# Recognition of a Pseudomonas DUF2513 protein by a helical minibinder

The surface covered on the target, a DUF2513 domain-containing protein from Pseudomonas, combined leucine and isoleucine side chains on helices and a strand with two largely acidic loops. A 90-residue minibinder engaged it mainly through helix 1. All structures and binding outcomes here were computed, not measured.

Target sequence: MKRDNKLVFDVLAFIESTDTTYGPTLSEVLQAICSQRGVREGGDAEEVLIDRIIYHLDILETGNLVTQSADDMCDNDPEQIYYQLTWTGHDQLDALRMAGGFR

Starting binder: MSEAERREKIARDIIKRFQVEMFIIQGKGRLAISEARGEGERERLRRLHEAYVEAALREKEREIPLYAANPEPKIAAARRTAAEIKRSFN

The predicted pose of the binder on its target:
Amino acid sequence: MKRDNKLVFDVLAFIESTDTTYGPTLSEVLQAICSQRGVREGGDAEEVLIDRIIYHLDILETGNLVTQSADDMCDNDPEQIYYQLTWTGHDQLDALRMAGGFR
Amino acid sequence: MSEAERREKIARDIIKRFQVEMFIIQGKGRLAISEARGEGERERLRRLHEAYVEAALREKEREIPLYAANPEPKIAAARRTAAEIKRSFN
């Protein structure tokens, strides 16, 4: 699966926009991006987009642009998967804004 | 990586896959129910998708203890997620 810089931007920007220190949950990321893209809930296009989002979250994590957390110490819901930007993730998001003209 | 760290990573991946699966089942179930042509068909579709949720949950209940050092919080979280998804079909 090829890397999609628009999707990378959308994911990083959404994680940044979340007002918690621990970041959004995986479900919140999926819902936000599917909603932004206007895909039909339950349709085949949504499932395809979900697969792409998961792939990008995985490569963003291995690239150290985001960190994944599921610590029992989280107050919201134990064992939920959360995402935070790293310092490098913030830098990459800022760079995408400057170079690509993304919103 | 230690064997304990490896096993805990596998347990976390199981939780991640479960959450993705629940998101998909919820969307497909809600769509199917919304398109149903009468209360009998809606009730059948609710029961069908609730069964999908329960089957997925039972699989995770078996898998998590194989890897997690402390499986009870993870199982409790999975059960809460499954209950929430089932309620969303009504």
């Amino acid at each position: 699966m090829k890397r999609d810089n628009k999707l990378v931007f959308d994911v990083l920007a959404f994680i940044e926009s979340t007002d918690t220190t621990y970041g959004p949950t995986l479900s919140e990321v999926l819902q936000a991006i599917c909603s932004q893209r206007g895909v039909r809930e339950g349709g085949d296009a949504e499932e395809v987009l979900i697969d792409r989002i998961i792939y990008h979250l995985d490569i963003l994590e291995t690239g150290n642009l985001v960190t994944q957390s599921a610590d029992d110490m989280c107050d919201n819901d134990p064992e939920q998967i959360y995402y935070q930007l790293t310092w490098t993730g913030h830098d990459q998001l800022d760079a995408l804004r400057m170079a690509g003209g993304f919103r | 990586m230690s064997e304990a760290e490896r096993r805990e990573k596998i347990a976390r991946d199981i939780i991640k896959r479960f959450q993705v699966e629940m998101f998909i089942i919820q969307g497909k179930g809600r769509l199917a129910i919304s398109e149903a042509r009468g209360e009998g068909e809606r009730e059948r579709l609710r029961r069908l998708h609730e069964a999908y949720v329960e089957a997925a949950l039972r699989e995770k209940e078996r898998e998590i203890p194989l890897y997690a050092a402390n499986p009870e919080p993870k199982i409790a979280a999975a059960r809460r997620t499954a209950a929430e998804i089932k309620r969303s079909f009504n």

Every substitution was made in the binder, on the running best, and was carried forward only where stated.

## Charged contacts and the periphery

Lys28→Phe replaced a helix 1 lysine that lay against target Gly42 and formed a salt bridge with target Glu47. Predicted binding dropped sharply. The mutant could not be placed reliably, perhaps because a phenyl ring offered the carboxylate no partner.

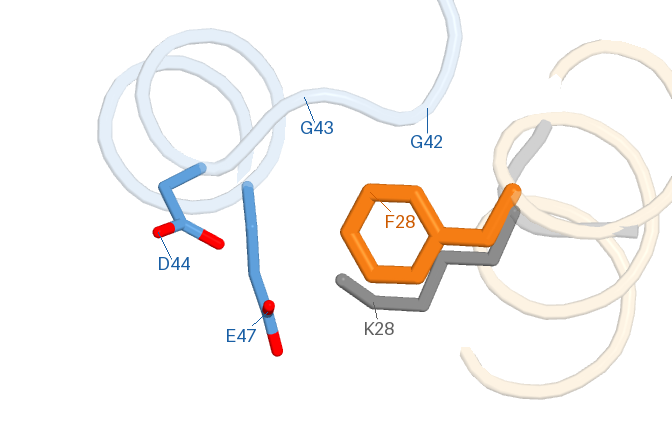
Lys28→Phe overlaid on the earlier pose near target Gly42, Asp44 and Glu47, with the old side chain gray, the new orange and target residues blue. Here and below, any dashes link polar atoms that lie close in one sampled model; the text counts only contacts that most of the models share.

Arg30→Gln and Arg80→Gln neutralized two arginines, the first bridging from helix 1 to target Glu41, the second grazing target Asp77 and Pro78 from helix 3. Their effect was to reduce modelled binding greatly. No dependable complex emerged, and losing positive charge beside acidic loops was a plausible cause.

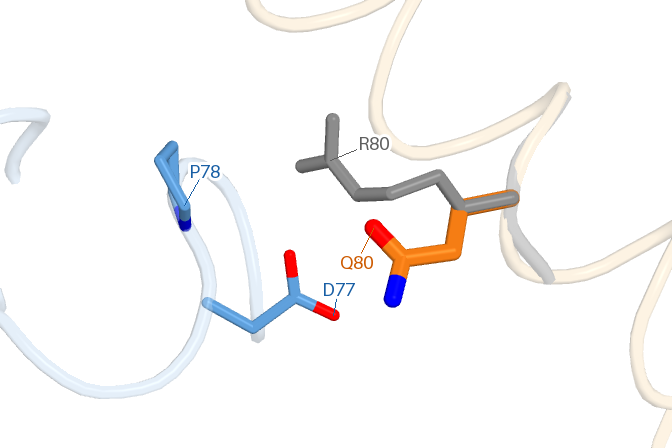
Arg80→Gln overlaid on the earlier pose near target Asp77 and Pro78.

Asn70→Gln lengthened a loop residue that had no lasting contact with the target. The result was much poorer predicted binding. The binder's placement became uncertain, which the contacts did not explain.

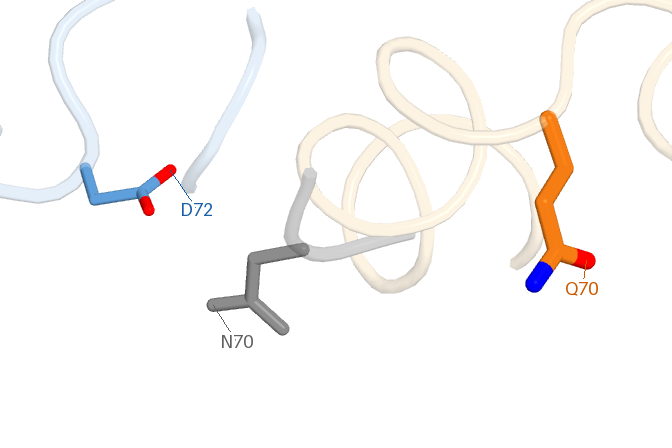
Asn70→Gln overlaid on the earlier pose near target Asp72.

## Along helix 1 and across to helix 3

Phe23→Leu and Gly27→Lys altered a ring resting on target Leu30, Gln31 and Ile50 and a glycine skimming target Glu41 and Gly42. The pair hindered computed binding. Leu23 lost target Ile50, while Lys27 bridged to target Glu41 and Glu46, and binder Arg30 lost its bridge. The new charge may have competed with an existing pairing while the packing thinned.

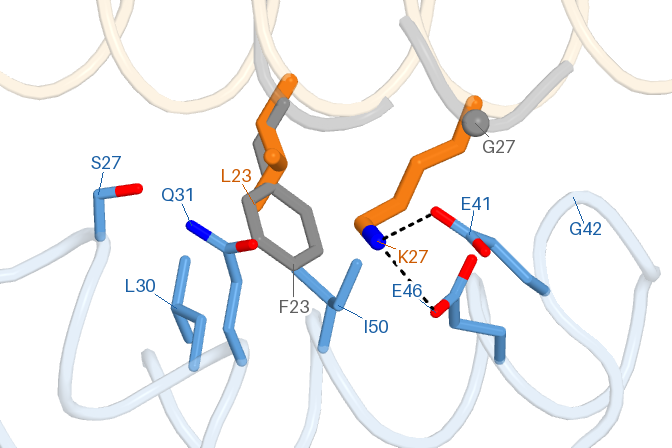
Phe23→Leu and Gly27→Lys with target Leu30, Gln31, Glu41, Glu46 and Ile50.

Arg12→Lys and Arg30→Lys exchanged arginines that met target Ala70 and Glu41, respectively. Predicted binding came out far weaker than for the running best. No trustworthy pose was found despite the conserved charge, suggesting that arginine's reach or hydrogen bonding mattered at one or both sites.

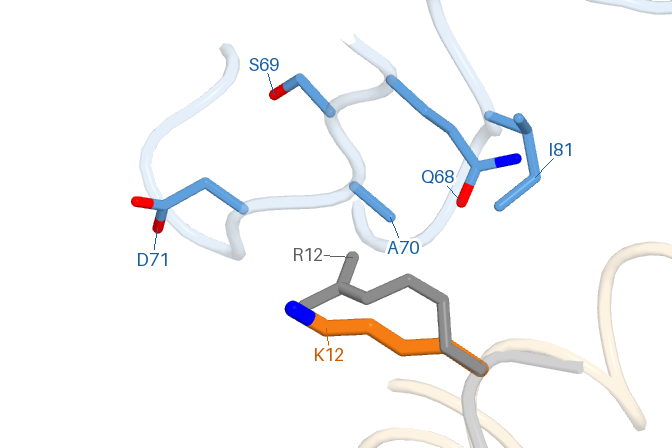
Arg12→Lys overlaid on the earlier pose near target Gln68, Ala70 and Ile81.

Lys28→His changed the lysine contacting target Gly42 and Glu47. Expected affinity was greatly reduced. Histidine kept both neighbors, but a hydrogen bond replaced the salt bridge. Together with the phenylalanine mutant, this implied a need for a long, positively charged side chain.

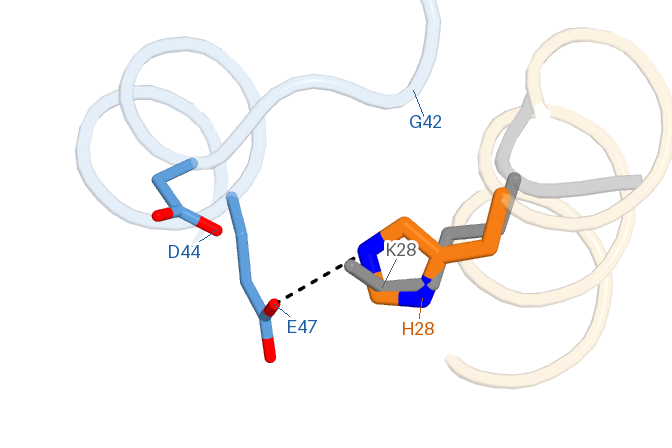
Lys28→His with target Gly42, Asp44 and Glu47.

Phe23→Leu and Arg80→Lys replaced the ring on target Leu30, Gln31 and Ile50 and the arginine near target Asp77 and Pro78. Modelled binding fell steeply. The binder sat differently, with Leu23 against target Asp51 and Ile54 and Lys80 disengaged. The ring may have helped fix the register of helix 1.

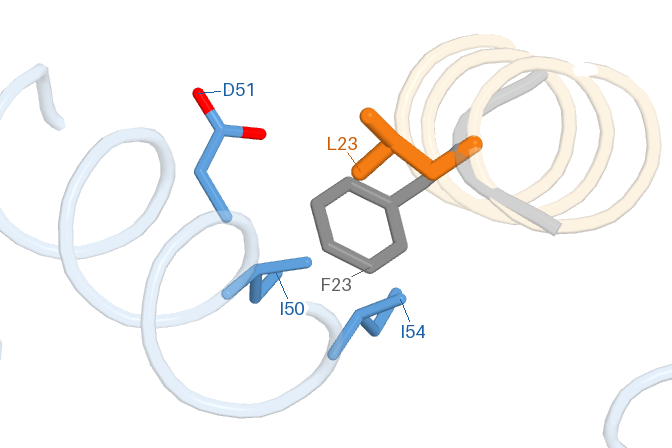
Phe23→Leu near target Ile50, Asp51 and Ile54, with the old binder overlaid on the new pose.

Glu35→Asn and Ala77→Ile changed a helix 1 glutamate paired with target Arg40 and a helix 3 alanine brushing target Pro78 and Glu79. Together they cut predicted binding severely. The pose shifted and neither new residue held a contact, so the lost bridge, the added bulk or both could have been responsible.

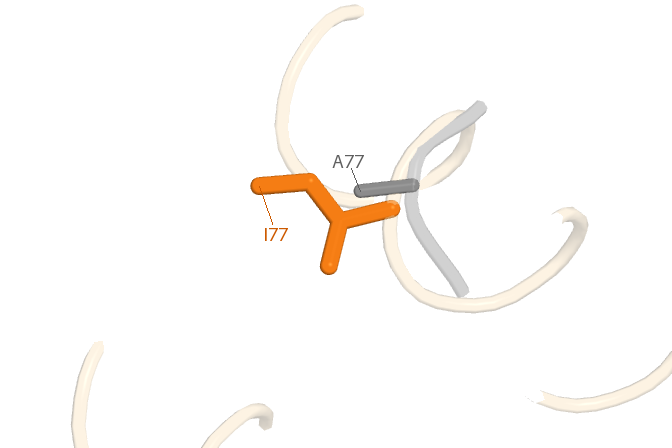
Ala77→Ile, with the old binder overlaid on the new pose.

## Beside the acidic loop at target Glu79

Lys60→Tyr replaced a helix 2 residue with no persistent target contact. The upshot was improved predicted binding, and this mutant became the running best. Tyr60 only grazed target Glu79, but binder Lys16 gained contact with target Leu26. The benefit may have been indirect, through the seating of the helices.

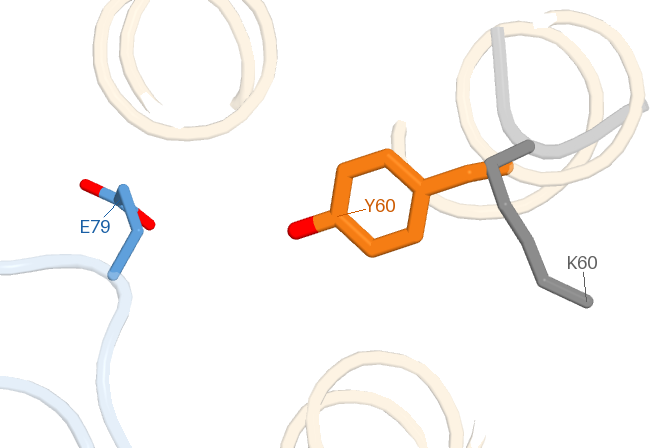
Lys60→Tyr with target Glu79.

Arg80→Lys, made alone, changed an arginine that now lacked a regular partner. It was essentially neutral for computed binding and was not kept. Lys80 lightly met target Asn76, and binder Ile24 reached target Ile50. This tolerance pointed to Phe23→Leu as the likelier liability in their earlier pairing, although the background differed.

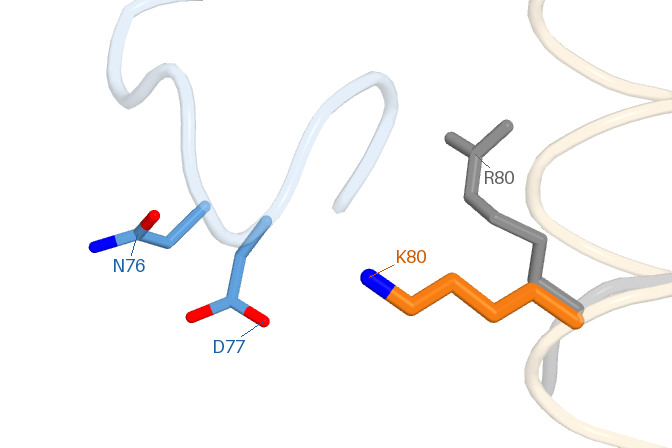
Arg80→Lys with target Asn76 and Asp77.

## The nonpolar center and its rim

Val20→Gly and Phe23→Trp altered the valine against target Ile54 and the ring against target Leu30, Gln31 and Ile50. Modelled binding came out much weaker than for the running best. No reliable arrangement was found. Glycine may have loosened the helix, or tryptophan crowded its site.

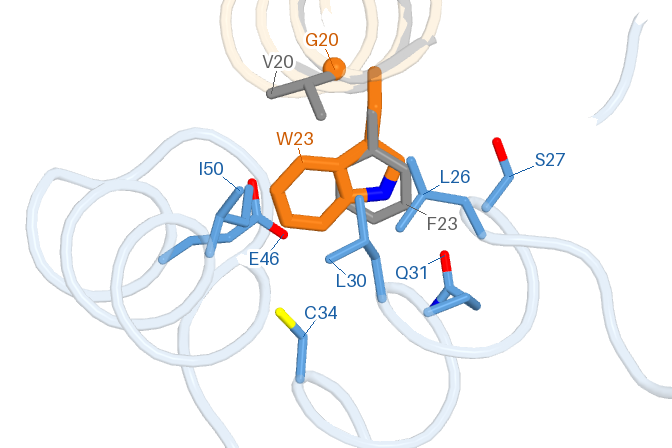
Val20→Gly and Phe23→Trp overlaid on the earlier pose near target Leu26, Leu30, Gln31 and Ile50.

Ile15→Leu and Gln19→Leu changed two helix 1 residues. The isoleucine had rested on target Ile81, while the glutamine had touched target Leu26 and hydrogen-bonded to target Gln80 and the Glu79 backbone. Predicted affinity improved, and both leucines were carried forward. Leu15 met target Glu79 and Ile81, and Leu19 met target Gln80 and Ile81. Binder Phe23, Ile24 and Arg80 also gained contacts. Covering the target's isoleucine apparently outweighed the lost hydrogen bonds, though neither substitution could be credited alone.

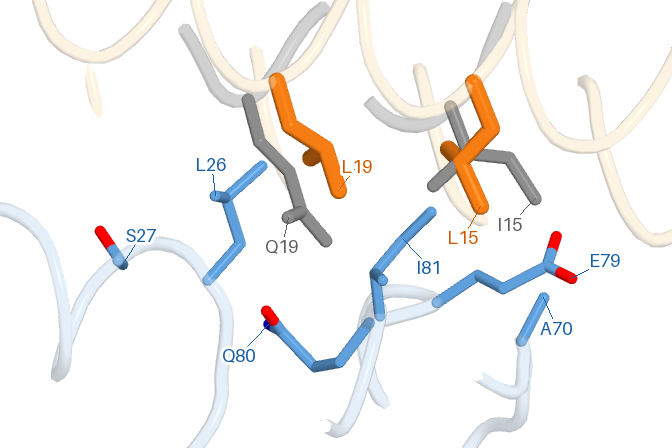
Ile15→Leu and Gln19→Leu with target Leu26, Glu79, Gln80 and Ile81.

Glu35→Tyr replaced the salt-bridge partner of target Arg40. Computed binding dropped heavily. The binder moved, leaving Tyr35 without a stable contact. As the asparagine mutant had also suggested, this charge pair probably helped orient helix 1.

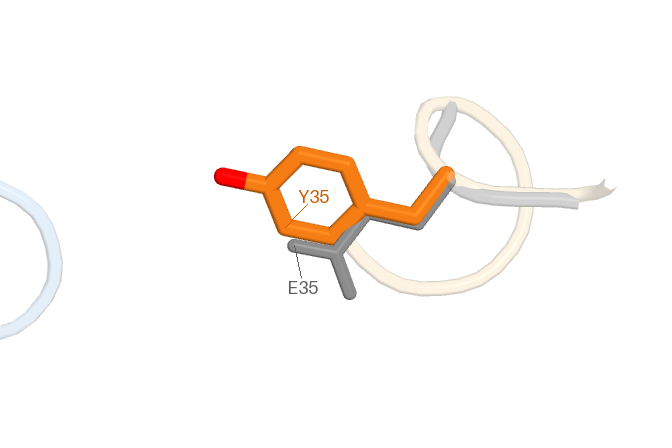
Glu35→Tyr, with the old binder overlaid on the new pose.

Tyr60→Phe removed the hydroxyl from the side chain grazing target Glu79. Its effect was to lower predicted binding. Phe60 made no lasting contact, binder Lys16 and Leu19 lost target Ile81, and binder Ala77 lost target Pro78. The hydroxyl thus seemed to support packing beyond its own position.

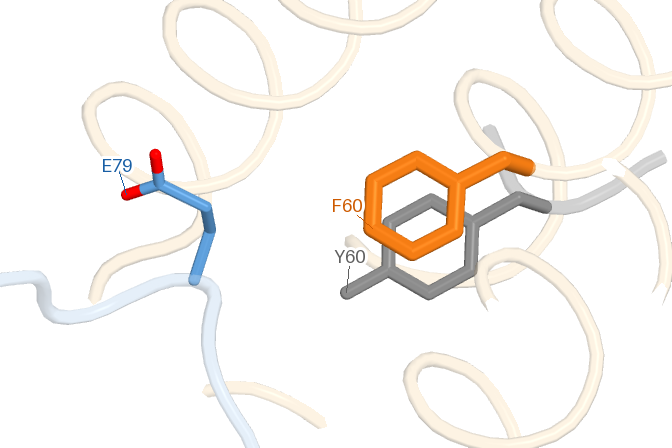
Tyr60→Phe with target Glu79.

Leu19→Ile moved the branch point of a side chain lying against target Gln80 and Ile81. The outcome was far poorer modelled binding. Ile19 touched target Leu26 and Ile81, binder Lys16 lost its hydrogen bond to target Gln68, and binder Glu8 approached the like-charged target Asp72. Shape, beyond hydrophobicity, appeared to govern how the helix sat.

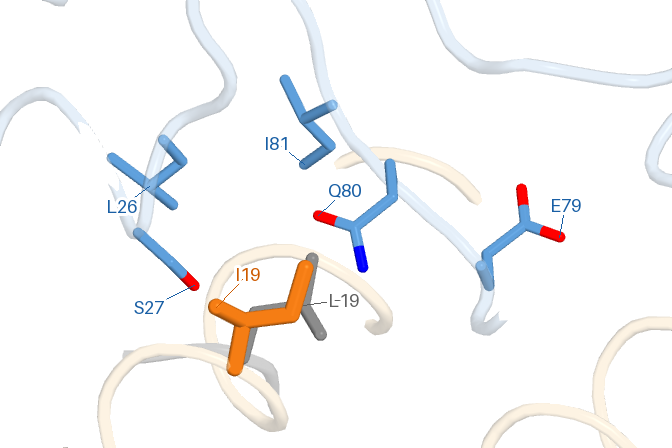
Leu19→Ile with target Leu26, Gln80 and Ile81.

Leu31→Trp and Lys74→His changed a helix 1 leucine against target Arg40 and Gly42 and a helix 3 lysine paired with target Glu79. The combination badly hindered predicted binding. In an altered pose, Trp31 met target Thr62 and His74 had no steady partner. Excess bulk and lost charge were both possible causes.

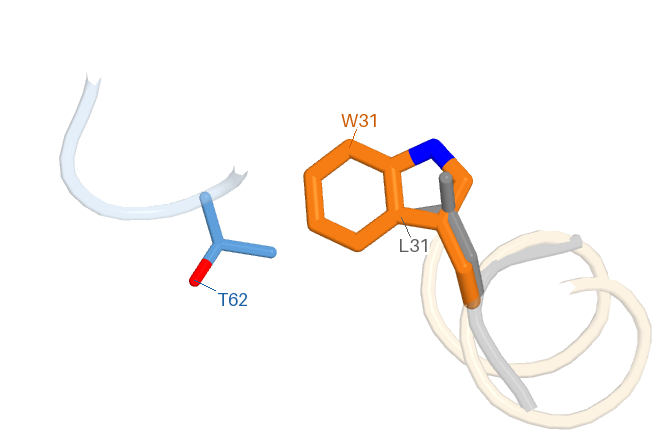
Leu31→Trp near target Thr62, with the old binder overlaid on the new pose.

## Around target Ile54 and Ile81

Val20→Trp and Arg30→Phe replaced the partners of target Ile54 and Glu41, respectively. Computed binding came out far below that of the running best. The repositioned binder set Trp20 against target Leu26, Ile54, Asn76, Pro78 and Ile81, while Phe30 was disengaged. Extensive local packing seemingly could not make up for the original arrangement and its salt bridge.

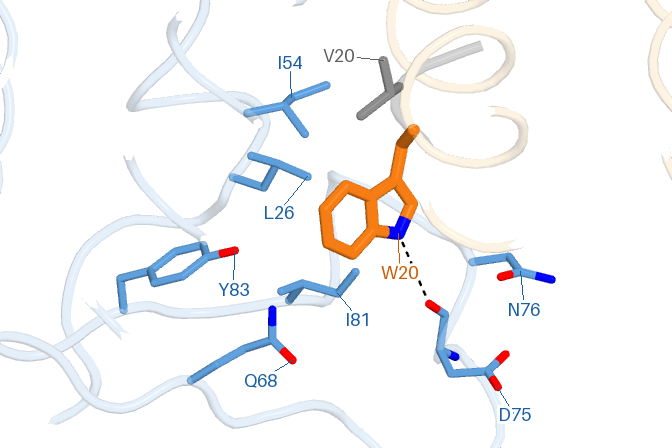
Val20→Trp with target Leu26, Ile54, Asp75, Asn76 and Ile81.

Val20→Phe and Thr81→Gln enlarged the valine on target Ile54 and a helix 3 threonine just reaching target Pro78. Expected affinity was reduced. Phe20 added target Ile50 and Gln81 settled against target Pro78, but binder Lys16 lost its bond to target Gln68. The extra volume may have disturbed the neighboring fit.

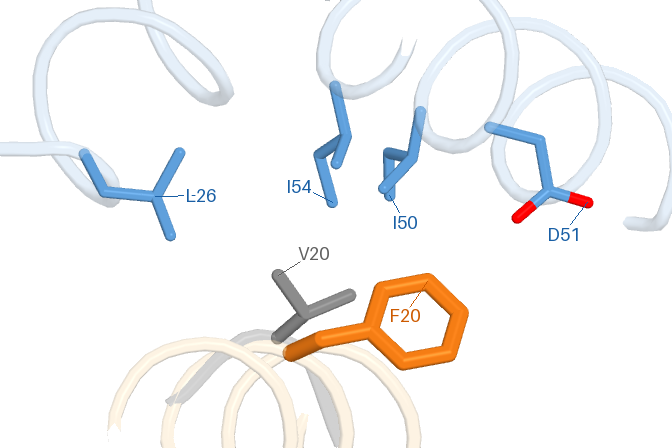
Val20→Phe with target Leu26, Ile50 and Ile54.

Leu15→Asn and Glu84→Ile changed the leucine against target Glu79 and Ile81 and a helix 3 glutamate skimming target Pro78. Predicted binding fell. Asn15 retained only target Glu79, Ile84 found no regular partner, and binder Lys16 and Leu19 lost target Gln68 and Gln80, respectively. A polar amide probably covered target Ile81 poorly, though its effect was not isolated.

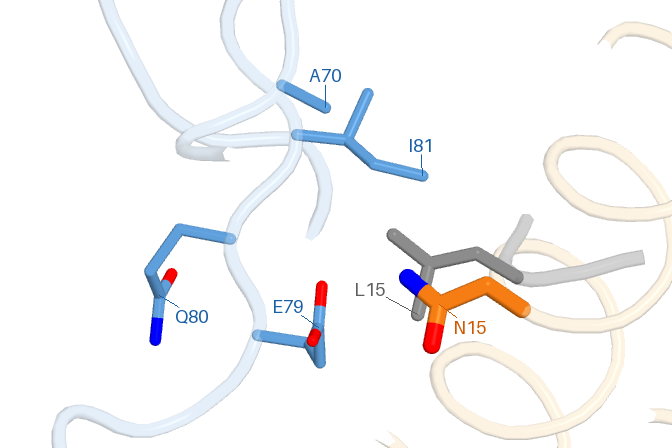
Leu15→Asn with target Glu79, Gln80 and Ile81.

## The whole interface

The best design overall carried Ile15→Leu, Gln19→Leu and Lys60→Tyr, and was predicted to bind far better than the starting binder.

Final binder: MSEAERREKIARDILKRFLVEMFIIQGKGRLAISEARGEGERERLRRLHEAYVEAALREYEREIPLYAANPEPKIAAARRTAAEIKRSFN

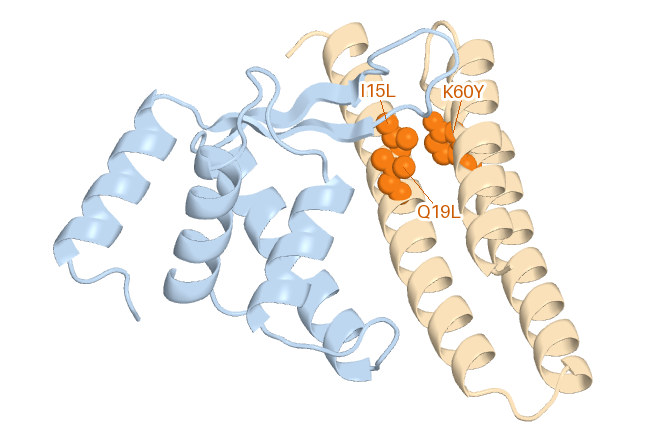
The final complex, with the target pale blue, the binder pale orange and the substituted side chains as orange spheres.

The predictions favored a closely fitted nonpolar face on binder helix 1: leucines at 15 and 19 over target Ile81, a compact valine at 20 on target Ile54, and Phe23 and Ile24 around target Ile50. Leu31 extended that face to target Arg40 and Gly42.

Around it, they favored complementary charges, with binder Lys16 facing target Asp58, Lys28 facing target Asp44 and Glu47, Arg30 facing target Glu41, Glu35 facing target Arg40, and Lys74 facing target Glu79. On helix 2, tyrosine was preferred at 60 over both lysine and phenylalanine.

The clearest changes to avoid, each tested alone, were loss of charge at binder positions 28 or 35, isoleucine at 19 and, for reasons that remained unclear, glutamine at 70. Paired substitutions argued more tentatively against replacing Phe23 or Arg30, making position 15 polar, or putting large aromatic rings at 20 or 31.